Engineer: How does a binder cover exposed leucines and a valine when serines, lysines and an arginine lie right beside them? That is the problem at this site on an anti-sigma factor antagonist from the Bacteroidota/Chlorobiota group.

The target sequence is: MNYTINKIDGIAIFTLNENRLDANISGLVKGEFTALVKENSVRKMVIDLSSVESCDSSGLSTLLVANRLMGSVSGSLRIVCPSKKILTLIKITQLDKVLKLSNSYEEAMSELKLLH

The starting minibinder, of 83 residues, is: LLDALFRRLRGLAGGDPREAERAEREVVREMRARGAPERMIARTLRRQERFVEAYRRAGRRPTREELHVEAERIYAAILMELA

Backbone model:
Amino acid sequence: MNYTINKIDGIAIFTLNENRLDANISGLVKGEFTALVKENSVRKMVIDLSSVESCDSSGLSTLLVANRLMGSVSGSLRIVCPSKKILTLIKITQLDKVLKLSNSYEEAMSELKLLH
Amino acid sequence: LLDALFRRLRGLAGGDPREAERAEREVVREMRARGAPERMIARTLRRQERFVEAYRRAGRRPTREELHVEAERIYAAILMELA
Repeated sequence: MNYTINKIDGIAIFTLNENRLDANISGLVKGEFTALVKENSVRKMVIDLSSVESCDSSGLSTLLVANRLMGSVSGSLRIVCPSKKILTLIKITQLDKVLKLSNSYEEAMSELKLLH
Repeated sequence: LLDALFRRLRGLAGGDPREAERAEREVVREMRARGAPERMIARTLRRQERFVEAYRRAGRRPTREELHVEAERIYAAILMELA
């Protein structure tokens, strides 16, 4: 699984460099989110999906896991998802009411920096 | 719906049939409200039973985290199938 994790101004940035967020990688992705929250005490996170072009239900569930983990520690999560296909999926499932989506990495970082 | 899915898994895994039965009624009600066909509801309930049975055969209980993850997996699957 191709990904990077950076930390800038107290914000963890998980960038997925895969074409698909699906059942093949969902277990590994969930493991990384768990470690960031439980082991590395991350409280502000960006999940950058800008390179991702498709997502199945297993992939969608990884975003729900991240949302729950961050919520459990009163943290803040932003998801960068410029792919029209994935954005449409999130909207038709009505998960845009649960997940905080940002149009760009810069928007996500700006919004998180305003939080204390 | 997601909370009811979690609570049914918890009830099944903890051997609390009353919690499992109460949560089942909520799962059924909420899935019907979303337009889920009866066969899909039955499949969802059976999937939860198989999940807990697999742990029992392995000689251990699922952790709270494992219960949440399965509930989230099932929830995402329901949302995508109904979309």

Analyst: It meets the target with its fourth helix, from binder E65 near target R68 to binder M80 near target L89. All structures and binding effects here are computed estimates that only experiments could confirm. Each variant is made from the best design so far and compared with it.

Engineer: What does the binder mutation E26R do?

Analyst: The ranking is essentially unchanged, so E26 stays. This position in the second helix has no steady contact with the target, whichever charge it carries.

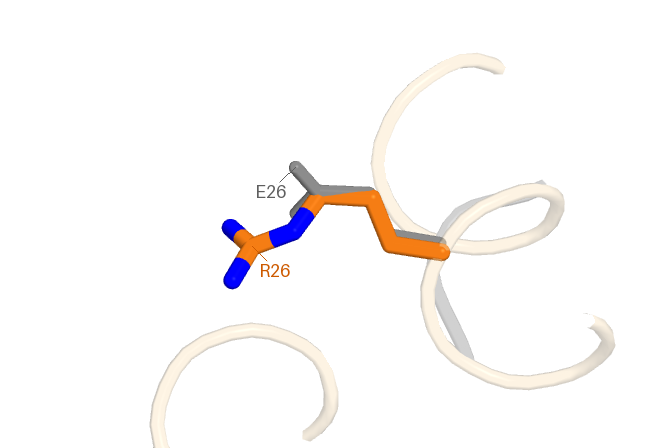
E26R, with the old side chain gray and the new one orange; target residues, blue in close-ups, are too distant to appear. In every panel, a dashed line is a polar contact in that particular model; a bond that most other predictions lack is treated as absent in the text.

Engineer: And E72W/A77L, in the fourth helix?

Analyst: That variant ranks far worse. Binder E72 lies against target L64, V65 and R68 and forms a salt bridge with the arginine, while binder A77 only grazes target S57. The variant has no reliable predicted placement. Lost charge or added bulk could be responsible, and neither mutation can be singled out.

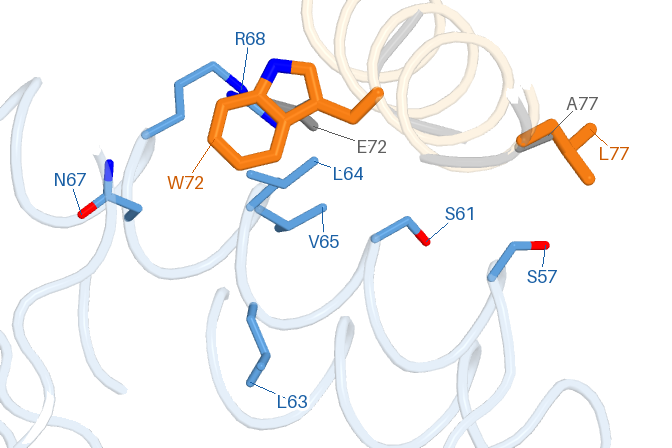
E72W/A77L laid onto the earlier pose, near target S57, L64, V65 and R68.

Engineer: What about Y75F/L79R?

Analyst: Predicted affinity decreases sharply. Binder Y75 rests on target L64, and binder L79 on target T93 and L95, but the mutated helix cannot be placed with confidence. A charge in that largely nonpolar patch is a plausible cause, though the lost tyrosine hydroxyl may also matter.

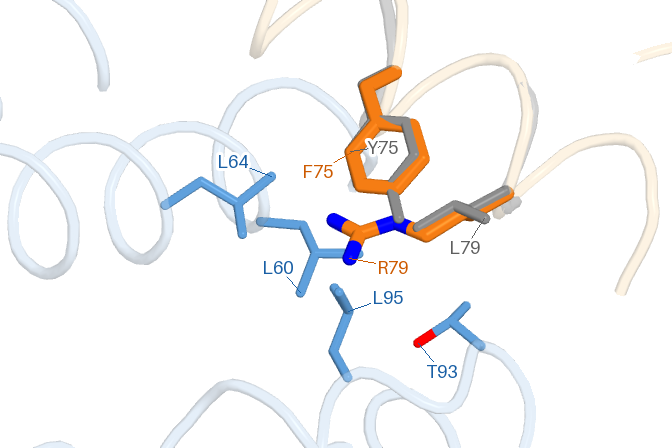
Y75F/L79R superimposed on the earlier pose, with target L60, L64, T93 and L95.

Engineer: How does M80K fare?

Analyst: It is far inferior by the score. Binder M80 nestles among target D56, S57, L60 and L89, and with lysine the binding mode becomes uncertain. Lysine is similarly long and flexible, but its charged tip probably suits the leucines poorly, despite the nearby aspartate.

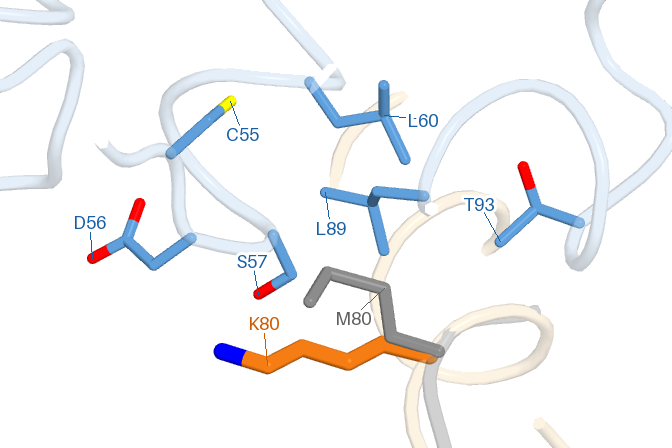
M80K laid onto the earlier pose, among target D56, S57, L60 and L89.

Engineer: What happens with E72Q?

Analyst: The modelled interface deteriorates severely, leaving no dependable pose. Glutamine keeps nearly the shape of binder E72 but cannot form its salt bridge with target R68, which suggests that the charge matters in this design.

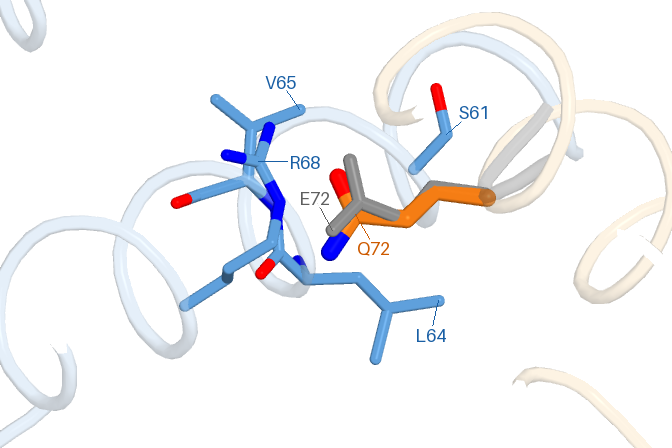
E72Q overlaid on the earlier pose, beside target S61, L64, V65 and R68.

Engineer: And H68Q?

Analyst: It ranks worse. Both histidine and glutamine at binder position 68 lean against target R68, so the contacts do not explain the loss.

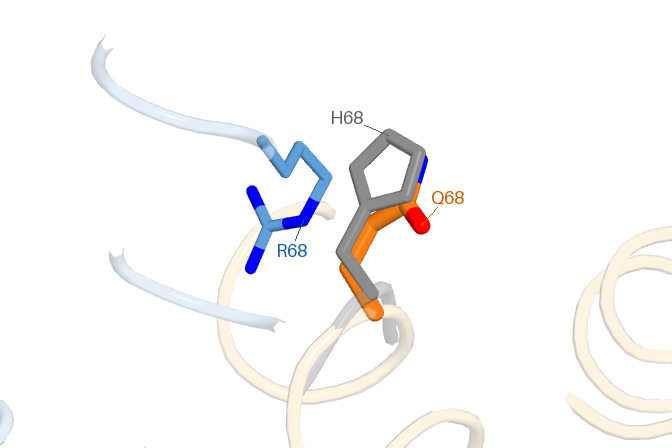
H68Q beside target R68.

Engineer: What does Y75N do?

Analyst: Predicted affinity decreases greatly. Binder Y75 covers target L64, whereas the asparagine variant finds no convincing position on the target. A short polar amide is presumably a poor substitute for a ring against leucine.

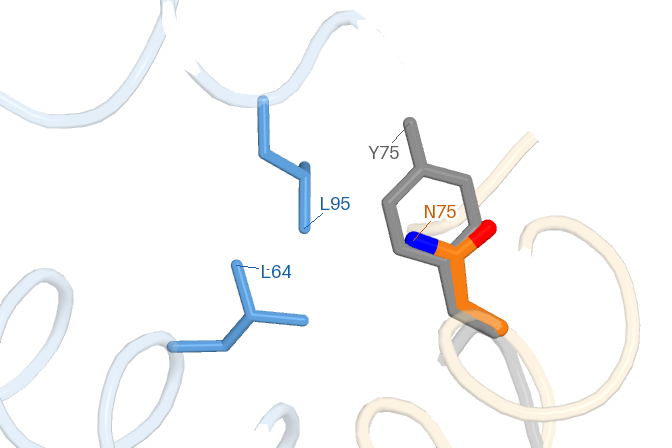
Y75N laid onto the earlier pose, with target L64 and L95.

Engineer: How about M80S?

Analyst: This ranks far worse, and its docking is uncertain. Serine is probably too short and polar to replace methionine against target L60 and L89. Together with M80K, it suggests a need for nonpolar bulk there.

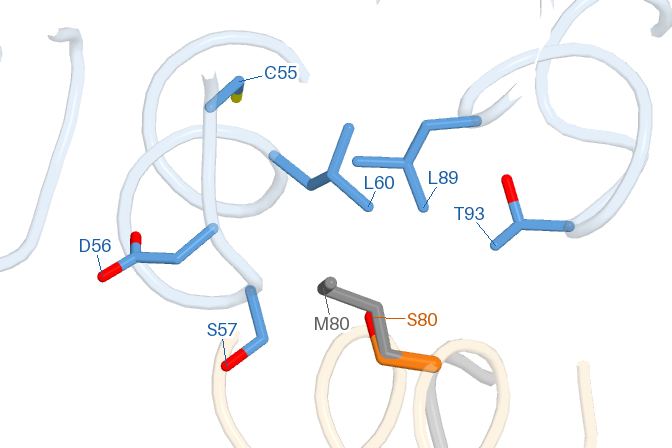
M80S with target D56, S57, L60 and L89.

Engineer: What comes of E65Y/M80A?

Analyst: The pair is far inferior by the score, with no trustworthy pose. It removes both the charge that pairs binder E65 with target R68 and most of the side chain of binder M80. That fits the other results at position 80, but the two effects cannot be separated.

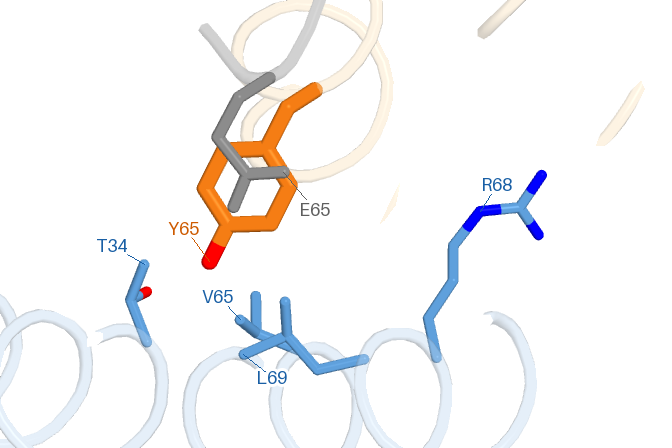
E65Y with target T34, V65, R68 and L69.

Engineer: And V69F?

Analyst: The modelled interface improves, making this the best design so far. Binder V69 touches target K30, and phenylalanine keeps that contact while also reaching target V65. The larger ring likely covers more nonpolar surface between the valine and the hydrocarbon stem of the lysine.

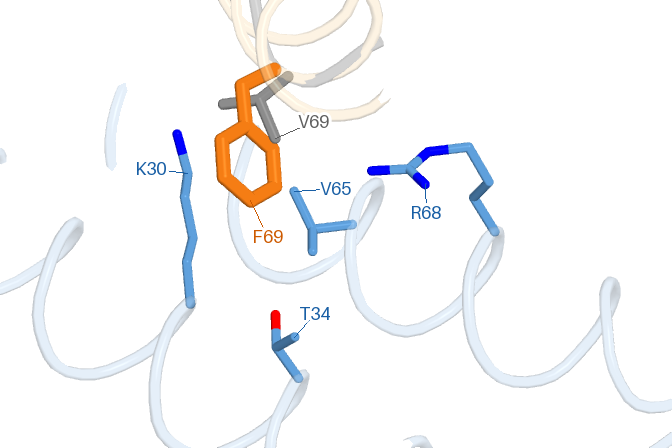
V69F with target K30, T34, V65 and R68.

Engineer: What does R73L do on that background?

Analyst: Predicted affinity decreases steeply. Binder R73 sits close to target K30, another positive charge, yet with leucine the complex is no longer confidently modelled. Removing a repulsion is apparently not enough, perhaps because this spot needs a polar side chain.

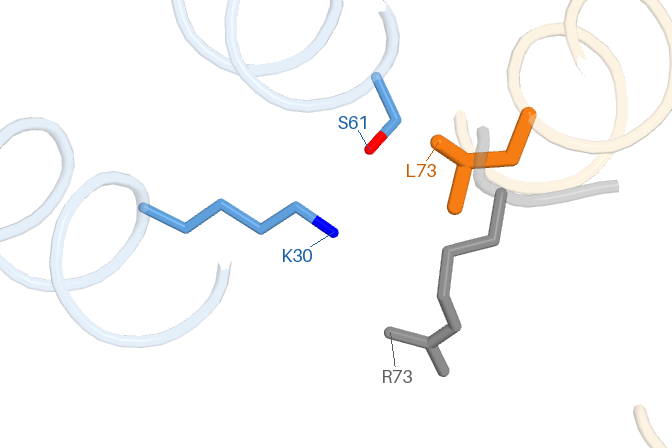
R73L beside target K30 and S61.

Engineer: How does I41V/R64E compare?

Analyst: It is superior by the score, and both mutations carry forward. Binder positions 41, in the third helix, and 64, in the fourth, make no lasting target contact before or after. The contacts leave the gain unexplained, and neither mutation can take the credit alone.

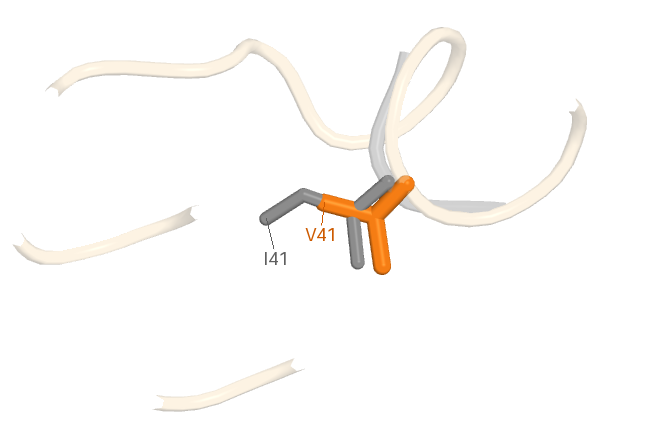
I41V, with no target residue close enough to be drawn.

Engineer: What about R73E?

Analyst: Predicted affinity increases, and this becomes the best design so far. Where arginine puts a like charge by target K30, binder E73 forms a salt bridge with it, and also touches and hydrogen-bonds to target S58 and S61. A carboxylate seems to suit both the lysine's charge and the serine hydroxyls.

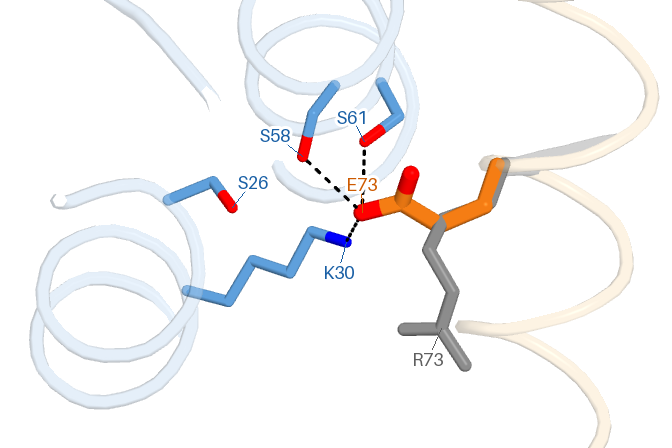
R73E with target S26, K30, S58 and S61.

Engineer: And Y75L/A76G?

Analyst: The modelled interface deteriorates. Binder L75 still meets target L64, as tyrosine does. Binder A76 sits snugly against target S57, L60 and S61, whereas glycine only brushes target S57, L60 and L64. Looser packing, glycine's weak helix preference or the missing aromatic ring could each contribute.

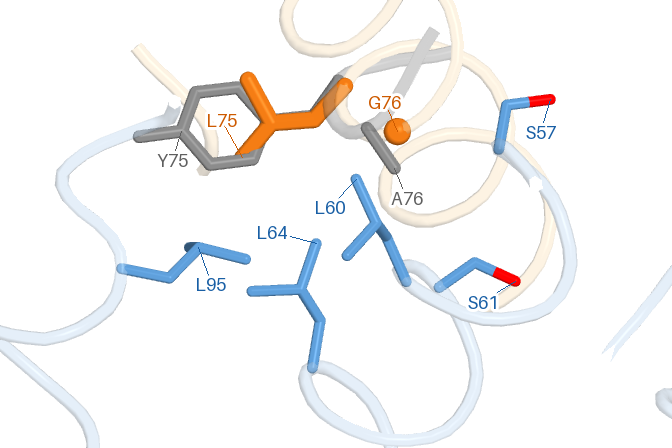
Y75L/A76G with target S57, L60, S61, L64 and L95.

Engineer: What is the result of E65D/E72L?

Analyst: It ranks worse. Binder E65 by now forms salt bridges with target K38 and R68, and the shorter aspartate keeps only the one to K38. Binder L72 preserves the packing against target L64, V65 and R68 but loses its salt bridge. Target R68 thus loses both acidic partners, and a new hydrogen bond from binder H68 apparently does not compensate. The drop is milder than with E72Q, but the background differs and two mutations act together.

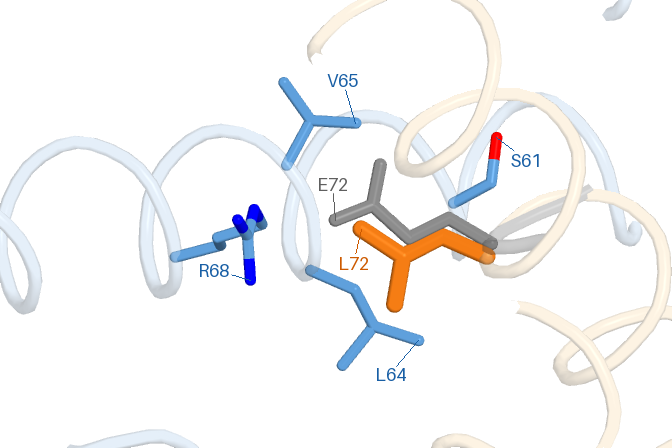
E72L with target S61, L64, V65 and R68.

Engineer: What does R18V do?

Analyst: Predicted affinity stays about level, so R18 is retained. Neither side chain at this position in the binder's second helix steadily touches the target.

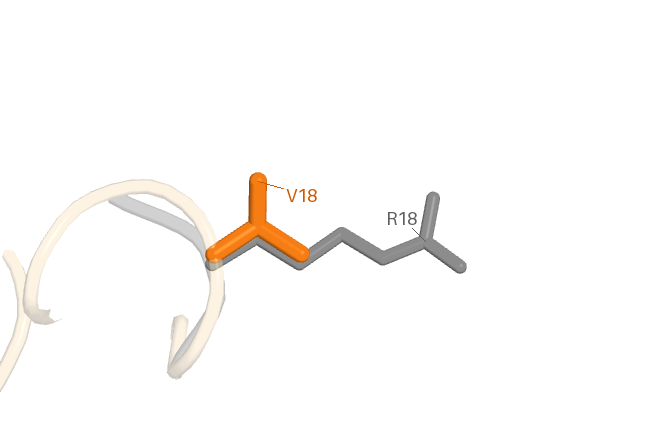
R18V, with no target residue near enough to show.

Engineer: And E73L?

Analyst: It is far inferior by the score, and no reliable pose remains. Leucine can make neither the salt bridge to target K30 nor the hydrogen bonds to target S58 and S61. With R73L, this suggests a polar site that tolerates arginine, prefers glutamate and disfavors leucine.

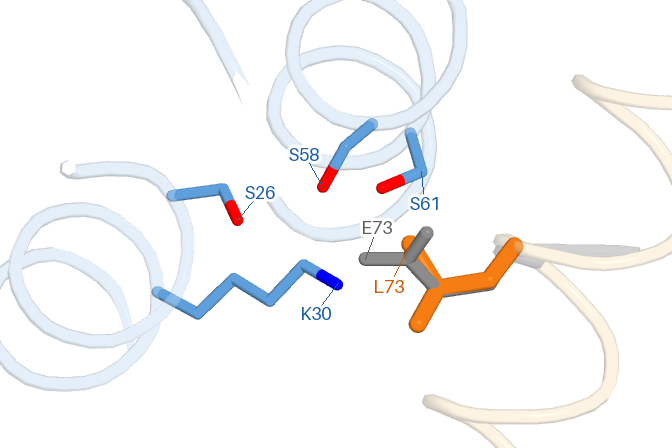
E73L laid onto the earlier pose, with target S26, K30, S58 and S61.

Engineer: Which design is best overall?

Analyst: The one carrying I41V/R64E/V69F/R73E. It ranks far better than the start, and its interface is predicted with confidence.

Its sequence is: LLDALFRRLRGLAGGDPREAERAEREVVREMRARGAPERMVARTLRRQERFVEAYRRAGRRPTEEELHFEAEEIYAAILMELA

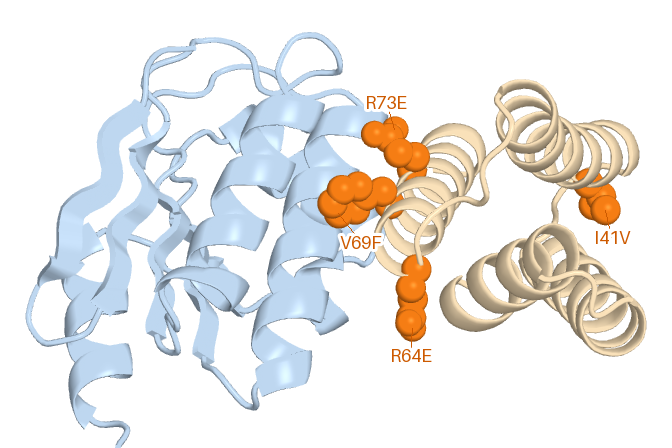
The whole final complex, with the target pale blue, the binder pale orange and the side chains that differ from the start as orange spheres.

Engineer: So what does this target want from a binder?

Analyst: The predictions favor a helix that combines acidic and nonpolar side chains. Glutamates at binder positions 65 and 72 pair with target R68, with 65 also reaching target K38, and a glutamate at 73 engages target K30, S58 and S61. Binder position 68 does better with histidine than glutamine.

For packing, they favor phenylalanine at binder position 69 against target K30 and V65, tyrosine at 75 over target L64, and a long nonpolar methionine at 80 against target L60 and L89. Binder A76 and L79 fill out that face, although their mutations come only in pairs, and binder A83, which is never varied, rests on target I92.

The predictions argue against neutralizing binder E72, putting leucine at 73, placing a small polar residue at 75 or 80, or introducing lysine at 80.